# Reshaping an antibody interface against a DUF3253 protein

The target was a DUF3253 domain-containing protein from Lecanorineae. An antibody Fv was modeled against a site formed by its N-terminal stretch, a nearby helix and the loop following that helix. All structures and effects on binding described here were computed, and none was tested by experiment.

Target sequence: MAEAEFHHRDVLRPHLDRLLSSRDYPKTICPSEVPRALTAAELRACGASDWRSLMPAVRDILWNMREKGEVEILQKGSLVPQGIDLGDVKGPIRARKVSSARS

Starting Fv: VH: EVQLVESGAEVKKPGASVKVSCKASGYKFIYYGIHWVRQAPGQRLEWMGWIGRYTGDTKYSQKFQDRVTITRDTSASTAYMELSSLRSEDTAIYYCARMKPGKLYLSELTGGDYLDYWGQGTLVTVSS VL: QSALTQPASVSGSPGQSITISCTGTSSDVGSLDYVSWFQQHPGKAPKLMLYDVSKRASGVSSRFSGSKSGNTASLTISGLQAEDEADYYCSSEAEPFVEVFGGGTKLTVL

In silico complex, binder last:
Amino acid sequence: MAEAEFHHRDVLRPHLDRLLSSRDYPKTICPSEVPRALTAAELRACGASDWRSLMPAVRDILWNMREKGEVEILQKGSLVPQGIDLGDVKGPIRARKVSSARS
Amino acid sequence: EVQLVESGAEVKKPGASVKVSCKASGYKFIYYGIHWVRQAPGQRLEWMGWIGRYTGDTKYSQKFQDRVTITRDTSASTAYMELSSLRSEDTAIYYCARMKPGKLYLSELTGGDYLDYWGQGTLVTVSS
Amino acid sequence: QSALTQPASVSGSPGQSITISCTGTSSDVGSLDYVSWFQQHPGKAPKLMLYDVSKRASGVSSRFSGSKSGNTASLTISGLQAEDEADYYCSSEAEPFVEVFGGGTKLTVL
């Protein structure tokens, strides 16, 4: 990848994948674990002065993964209903890999 | 080719505000940060602030933090610097500069960030 | 709030080598691992010459070289030419995304 075209998702995604895989179904992660796992160098490479600045990016990645059937997003122990935009979800969310029991 | 084209010269009275634009072309705007640096006549370069790639985070020089606001319009590939409560001492050329991010290797930086392309500068004159 | 200290001026004759120093404190500027050097001719924007202490920007002559020892970075120009007459600035970061510039050095070619 060209140095100047390195997208912040390319830094975040490996951490997200690792954290999701570290939890056996039905356990979940908090999305904030992802940017908190970045090294200082990685955080800087994302152009962020604070890990909190990357929370919208992490939520966007999770939303796209949910649309592809790769993760589930939960609130207070319940799946967030189909058809709700992640931008309209208020309060803390949790995420987990979709169970592979049926595939 | 990479270009940063700044807005034209401005003449302002003390107490006014100025907003300088910096239009980028020849590269993908959100992949690079933008710094603002000024230079009063015959004086040294003086860093004012930064807006970050992707996130649009900002940091400001302590000297200017109460008066400077740096913004961007990513759909227009343009960064802005607004300086308020102008004084005669703010008479200077205002530059934007693109920040090329350092490379990562095994989650560590192998080099730093650096200012590789500069705008032509915008003269702001503050006089009564 | 930190400053990098440069000599106000240096001079040399065509064909000579000259060196411009840039000194910082460890408490104000960090380790000087990522020093850049800029050339500025009168009425022009600064031009990046060196970055990461010693790496030349694209199109910059090999007559320009850089080094660091302790808290002092140096720009060396060999084979001095008339067009090298300009102001030269070093810069370093004080913290991530925060730049500090030296006071500048006027190079005169006699």

Numbering ran sequentially along each chain. Antibody residues are labeled VH or VL, and unlabeled residues belong to the target. Each step mutated the best design so far, called the template, and was compared with it.

## The VH loops across the site

Step 1 introduced VH p.Tyr31Asp/p.Leu109Phe. The tyrosine had rested against Glu5 and His7, and the leucine against Ala41 and Arg44. The variant ranked worse than the template. The aspartate only grazed His7, while the phenylalanine kept Arg44 but lost Ala41. Reduced packing at either position could have been responsible, as could an acid placed near Glu5.

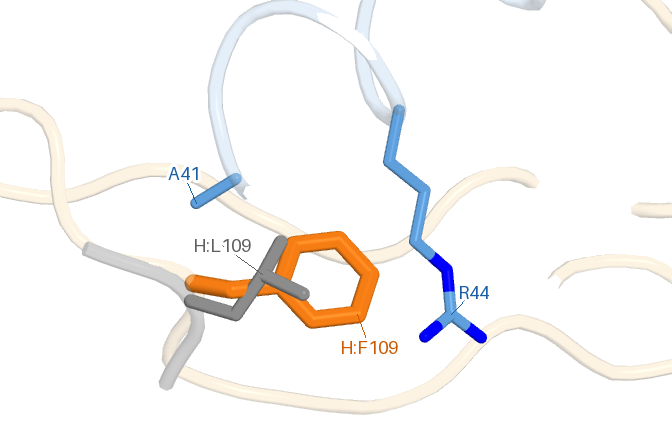
VH p.Leu109Phe beside Ala41 and Arg44, with the old side chain gray, the new one orange and target residues blue. Here and below, any dashes link polar atoms that lie close in one sampled model; only those that persist from model to model count as bonds in the text.

In step 2, VH p.Leu104Gln/p.Ser107Leu replaced a leucine nestled among Phe6, Ala41, Glu42 and Ala45 and a serine hydrogen-bonded to Glu42. This design scored far below the template. It could not be placed reliably on the target, so its contacts were unknown. Making a hydrophobic contact polar while removing a hydrogen-bonding group was a plausible cause.

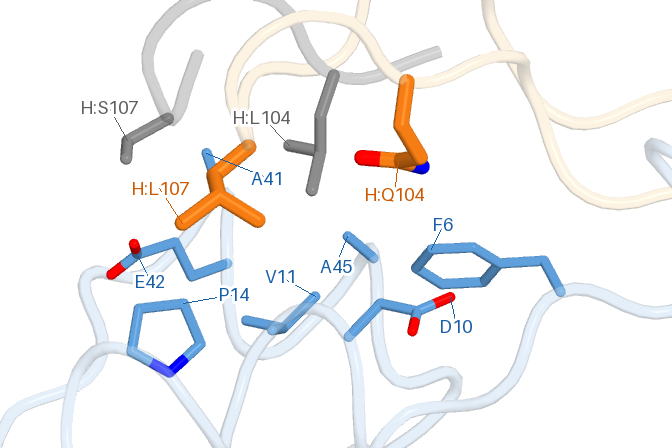
VH p.Leu104Gln/p.Ser107Leu with target residues including Phe6, Ala41, Glu42 and Ala45.

Step 3 combined VH p.Tyr31Trp/p.Thr55Asp/p.Lys103Tyr. The tyrosine had touched Glu5 and His7, the threonine had hydrogen-bonded to the Gly47 backbone while contacting Ala48 and Ser53, and the lysine had lacked a steady partner. The variant came out far behind in the prediction, with no dependable binding geometry. A charge pressed against the target loop may have been costly, although that mutation was not tested alone.

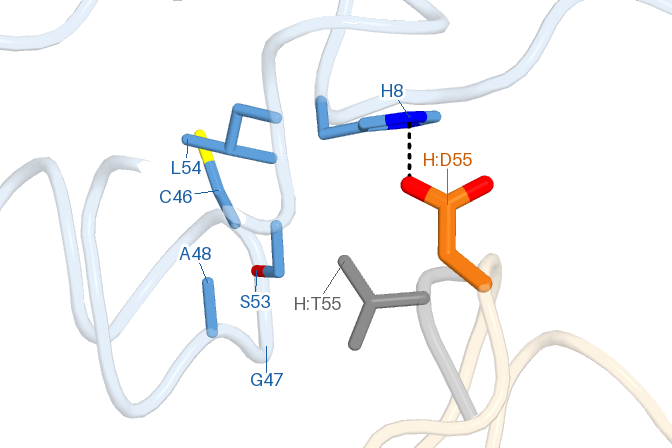
VH p.Thr55Asp with target residues including Gly47, Ala48 and Ser53.

Step 4 paired VH p.Phe29Leu with VL p.Tyr34Ser, at positions without lasting target contact. The design ranked about level with the template, which was retained. Neither new residue engaged the target, probably explaining the indifference, although VL Pro96 lost its packing against Arg44.

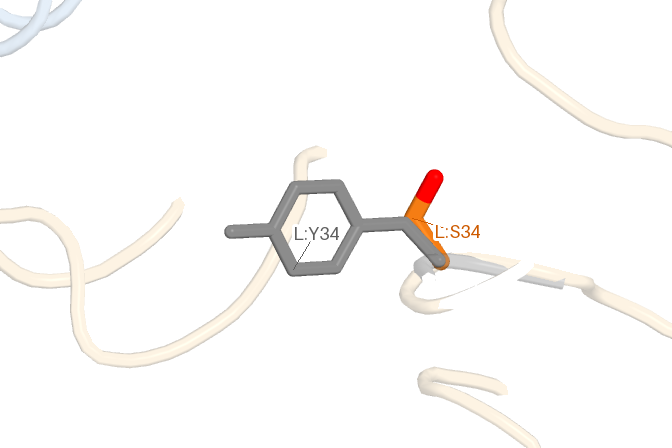
VL p.Tyr34Ser, with no target residue near enough to draw.

## The CDR3 loops and the helix bearing Arg44

Step 5 made VH p.Gly52Ala/p.Leu109Arg. The glycine had brushed Gly47, and the leucine had lain against Ala41 and Arg44. The result was expected to be a far weaker binder, and no trustworthy complex emerged. The arginine may have repelled Arg44, or the added methyl group may have crowded Gly47.

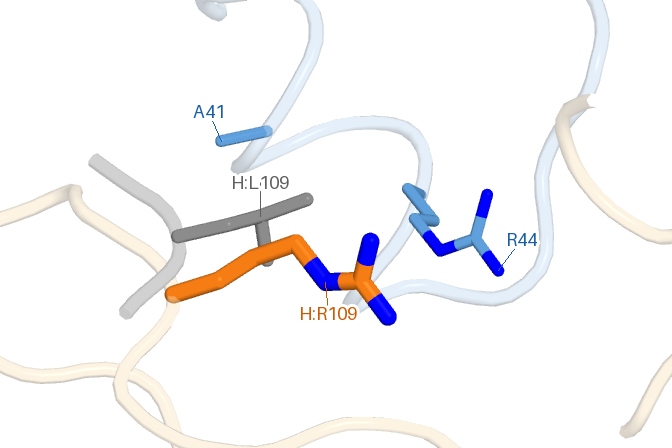
VH p.Leu109Arg beside target Ala41 and Arg44.

Step 6 joined VH p.Gly102Pro with VL p.Glu93Asp. The glycine had made no steady contact, whereas the glutamate had formed a salt bridge with Arg44. This variant scored above the template and replaced it.

The proline packed against Ala45, and the aspartate kept the salt bridge while adding a backbone hydrogen bond with Arg44. Elsewhere, VH Tyr32 gained a hydrogen bond to Glu5, and VL Phe97 reached Ser49. Proline may have steadied the loop by restricting its backbone, and the shorter acid may have drawn Arg44 closer, but their contributions could not be separated.

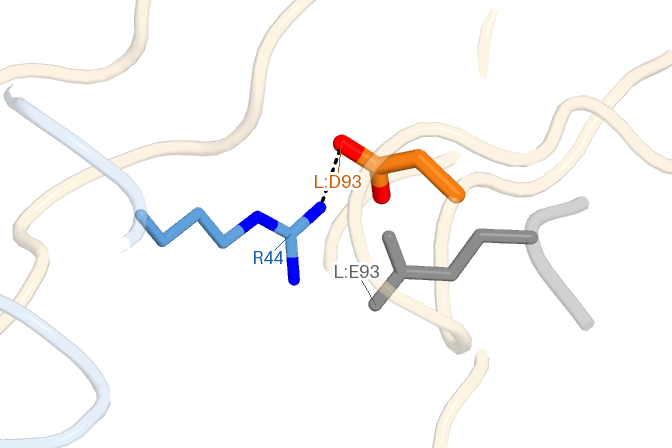
VL p.Glu93Asp beside target Arg44.

Step 7 tried VH p.Pro101Val/p.Lys103Asn/p.Leu109Glu. In the new template, the proline skimmed Ala45, the lysine formed a salt bridge with Glu3, and the leucine touched Ala41. The design ranked far worse and had no reliable placement. Likely liabilities included the loss of the charge pair and the arrival of an acid at a nonpolar contact.

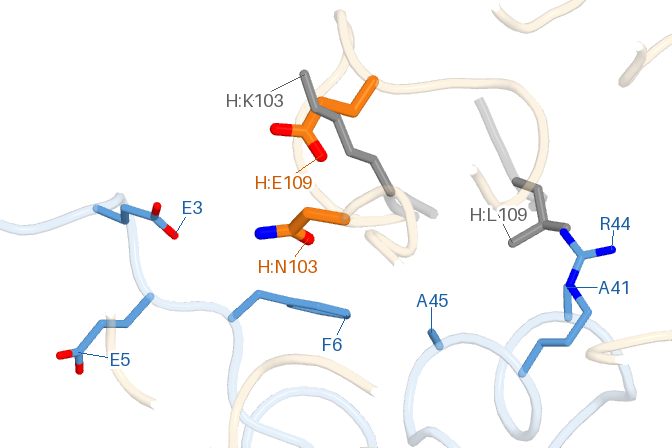
VH p.Lys103Asn/p.Leu109Glu with target residues including Glu3, Ala41 and Arg44.

In step 8, VH p.Leu104Lys accompanied the reversion VL p.Asp93Glu. The leucine had contacted Val11, Ala41, Glu42 and Ala45, and the aspartate had held Arg44. The pair came out far behind in the prediction, leaving the pose uncertain. Because the starting design had accommodated that glutamate, suspicion fell mainly on the charged lysine in a largely hydrophobic patch.

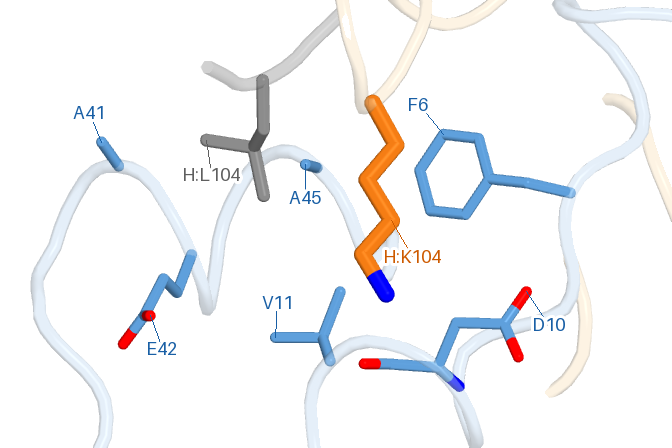
VH p.Leu104Lys laid onto the earlier design's pose, near target Phe6, Val11, Ala41, Glu42 and Ala45.

Step 9 brought together VH p.Lys103Val and VL p.Phe97Tyr. The lysine had paired with Glu3, and the phenylalanine had covered Arg44, Gly47, Ala48 and Ser49. The variant scored below the template. The tyrosine preserved that packing and added hydrogen bonds to the Arg44 and Ala48 backbones, but the valine lost Glu3. VH Arg53, VH Pro102 and VH Ser107 also lost interactions, and these losses apparently outweighed the new bonds.

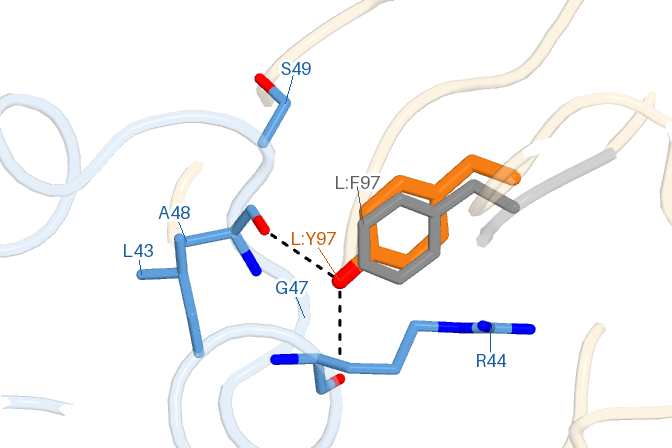
VL p.Phe97Tyr with target Leu43, Arg44, Gly47, Ala48 and Ser49.

## The N-terminal patch and the Gly47 loop

Step 10 introduced VH p.Lys28Thr/p.Tyr54Phe/p.Leu104Phe. The lysine had no stable partner, the tyrosine lay against His7 and His8 and hydrogen-bonded to the Phe6 backbone, and the leucine touched Val11, Ala41, Glu42 and Ala45. Expected to be a stronger binder, this design became the template.

VH Phe104 now sat against Phe6, Asp10 and Val11, VH Phe54 kept both histidines, and VH Thr28 just reached Glu5. VH Tyr31 and VH Pro101 also gained packing on Phe6, while VH Ser107 left Glu42 and VL Asp93 lost its backbone hydrogen bond. Fuller packing around Phe6 may have more than repaid the lost bonds, though no single mutation could be credited.

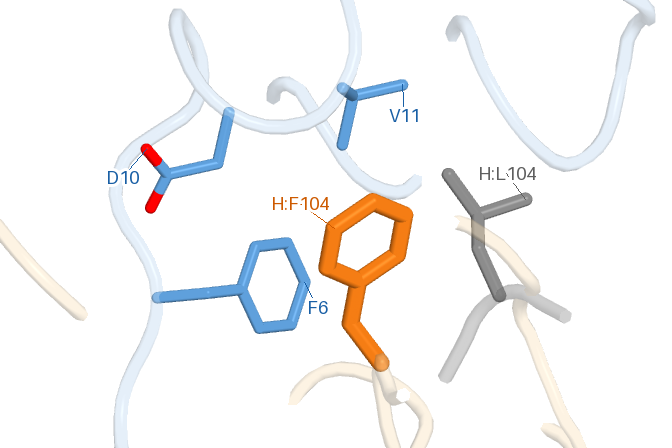
VH p.Leu104Phe with target Phe6, Asp10 and Val11, the old binder laid onto the new pose.

Step 11 applied VH p.Gly52Lys/p.Asp57Leu/p.Ser107Asp. The glycine had grazed Gly47, the aspartate had touched Ala48 and hydrogen-bonded to Ser49 and Ser53, and the serine had rested on Pro14. The variant ranked far worse, without a credible pose. Leucine could not supply the aspartate's side-chain hydrogen bonds, and lysine may have been too large for the glycine's space.

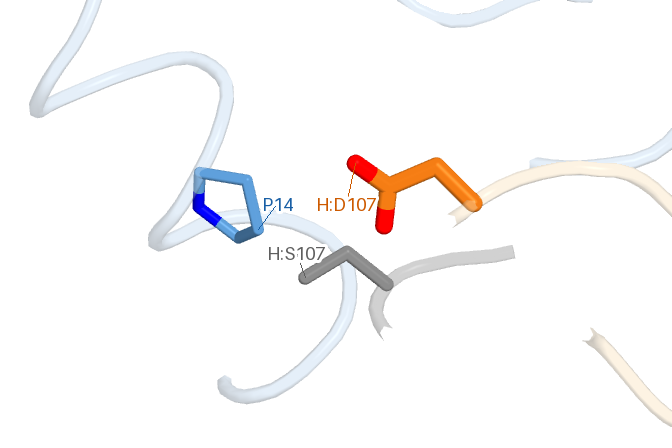
VH p.Ser107Asp near target Pro14, the variant laid onto the earlier design's pose.

Step 12, VH p.Tyr31Glu/p.Phe54Ile, exchanged the ring lying on Glu5, Phe6 and His7 and the ring lying on His7 and His8. It scored far below the template, and its contacts could not be assigned with confidence. Removing both flat surfaces probably left the N-terminal stretch poorly supported.

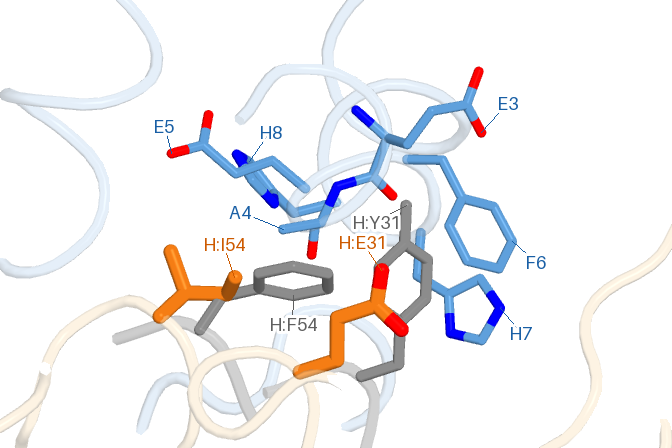
VH p.Tyr31Glu/p.Phe54Ile along target residues Glu3 to His8.

Step 13 coupled VH p.Tyr32Ile with VL p.Pro96Thr. The tyrosine had packed against and hydrogen-bonded to Glu5, while the proline had touched Ala40 and made a backbone hydrogen bond with Arg44. The prediction came out roughly even, so the template stayed. The isoleucine lost contact and the threonine kept only Ala40, but new interactions of VH Trp50, VH Asp57 and VH Thr58 around Ser49 and Asp50 may have compensated.

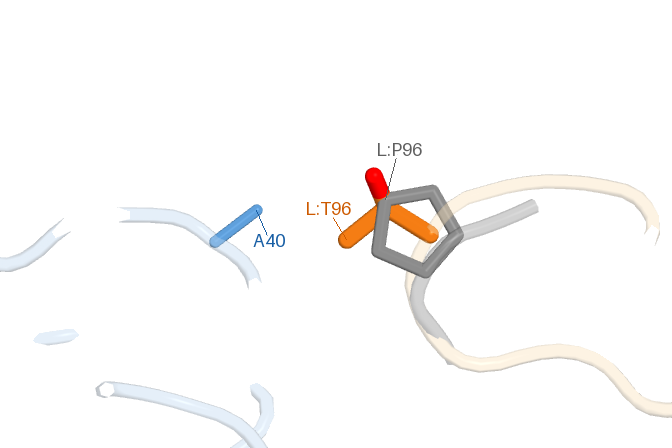
VL p.Pro96Thr beside target Ala40.

In step 14, VH p.Asp57Phe/p.Pro102Trp/p.Ser107Trp replaced the aspartate bonded to Ser49 and Ser53, the proline lightly touching Phe6 and Ala45, and the serine on Pro14. The design was expected to be a far weaker binder and yielded no convincing complex. The large rings may have overfilled the interface, besides removing the aspartate's hydrogen bonds.

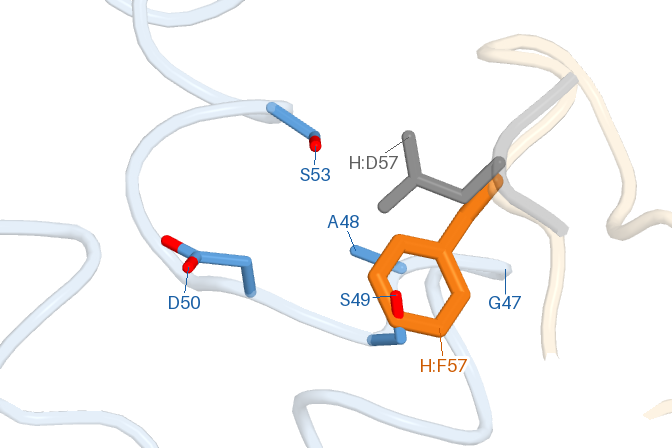
VH p.Asp57Phe laid onto the earlier design's pose, near target Gly47 to Asp50 and Ser53.

## Charged surfaces around Arg44 and Glu5

Step 15 made VH p.Ser107Met/p.Asp113Leu. The serine had contacted Pro14, and the aspartate had formed a salt bridge with Arg44. The variant scored about the same as the template and was not kept. Both replacements packed against the same partners, though the salt bridge was gone. Added contacts from VH Trp50 and VH Asp57 to the target loop perhaps offset that loss.

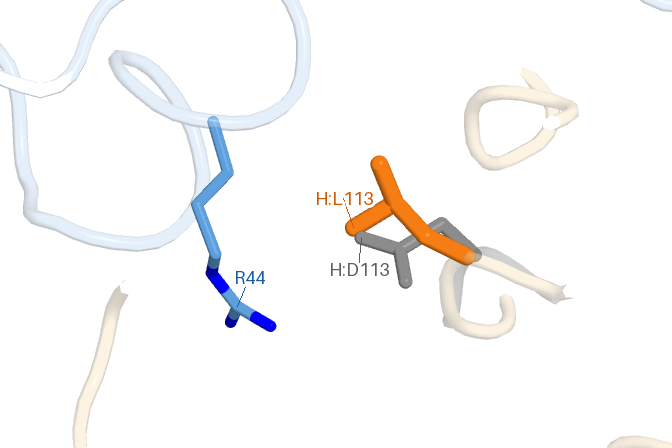
VH p.Asp113Leu beside target Arg44.

Step 16 tested VH p.Tyr31Arg/p.Tyr105Gly. The first tyrosine had spanned Glu5, Phe6 and His7, and the second had scarcely reached Met1. This design ranked far worse. The arginine only skimmed Glu3, Ala4 and His7, the glycine made no steady contact, and VH Arg53 and VH Thr55 lost packing. A positive charge near the target's acids seemed a poor substitute for the ring, although glycine could also have loosened CDR-H3.

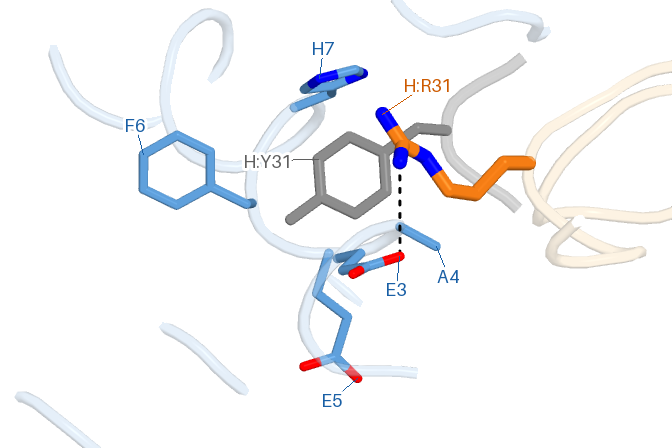
VH p.Tyr31Arg along target residues Glu3 to His7.

Step 17 introduced VH p.Met99Glu/p.Asp113Glu. The methionine had made only glancing contact with Arg44, while the aspartate had packed against it and formed a salt bridge. The variant came out ahead in the prediction and became the template. Both glutamates formed salt bridges with Arg44, suggesting that its broad guanidinium group was better satisfied by additional negative charge.

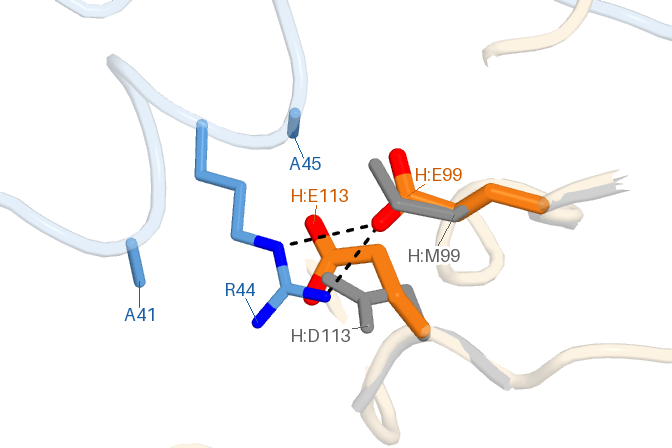
VH p.Met99Glu/p.Asp113Glu with target Ala41, Arg44 and Ala45.

## The whole interface

The design from step 17 was the best overall. It ranked far better than the starting Fv, with a confidently predicted interface, and carried VH p.Lys28Thr/p.Tyr54Phe/p.Met99Glu/p.Gly102Pro/p.Leu104Phe/p.Asp113Glu and VL p.Glu93Asp.

Final Fv: VH: EVQLVESGAEVKKPGASVKVSCKASGYTFIYYGIHWVRQAPGQRLEWMGWIGRFTGDTKYSQKFQDRVTITRDTSASTAYMELSSLRSEDTAIYYCAREKPPKFYLSELTGGEYLDYWGQGTLVTVSS VL: QSALTQPASVSGSPGQSITISCTGTSSDVGSLDYVSWFQQHPGKAPKLMLYDVSKRASGVSSRFSGSKSGNTASLTISGLQAEDEADYYCSSDAEPFVEVFGGGTKLTVL

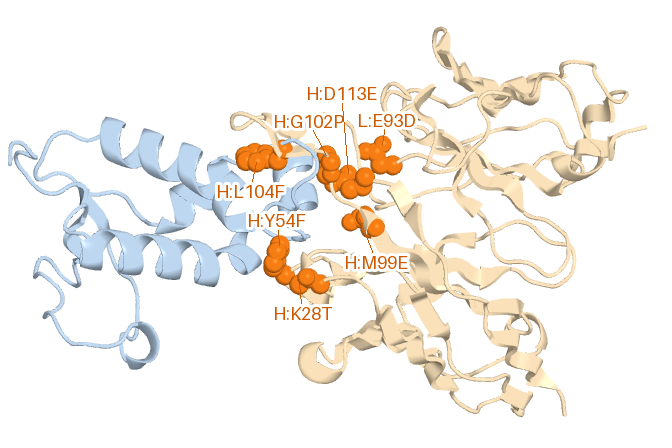
The final complex, with the target pale blue, the binder pale orange and side chains that differ from the start as orange spheres.

The predictions favored acids around Arg44. In the final model these were VH Glu99, VH Glu113 and the unmutated VL Glu99, while VL Asp93 no longer made a steady contact. Along the N-terminal patch they favored aromatic rings: VH Tyr31 on Glu5, VH Phe54 on His7 and His8, and VH Phe104 on Phe6, Asp10 and Val11. Nonpolar VH Pro102 and VH Leu109 covered the helix around Ala45. VH Arg53 hydrogen-bonded to the Phe6 and Ala45 backbones, and the small polar VH Thr55 and VH Asp57 held the stretch from Gly47 to Ser53, supported by VH Trp50.

Because mutations came in groups, the warnings were less specific. The predictions disfavored designs that replaced VH Tyr31, put polar or charged side chains at VH positions 104 or 109, enlarged VH Gly52, or made VH Asp57 hydrophobic. Overall, they favored a binder with rings for the N-terminal patch, compact hydrogen-bonding groups for the loop and negative charge for Arg44.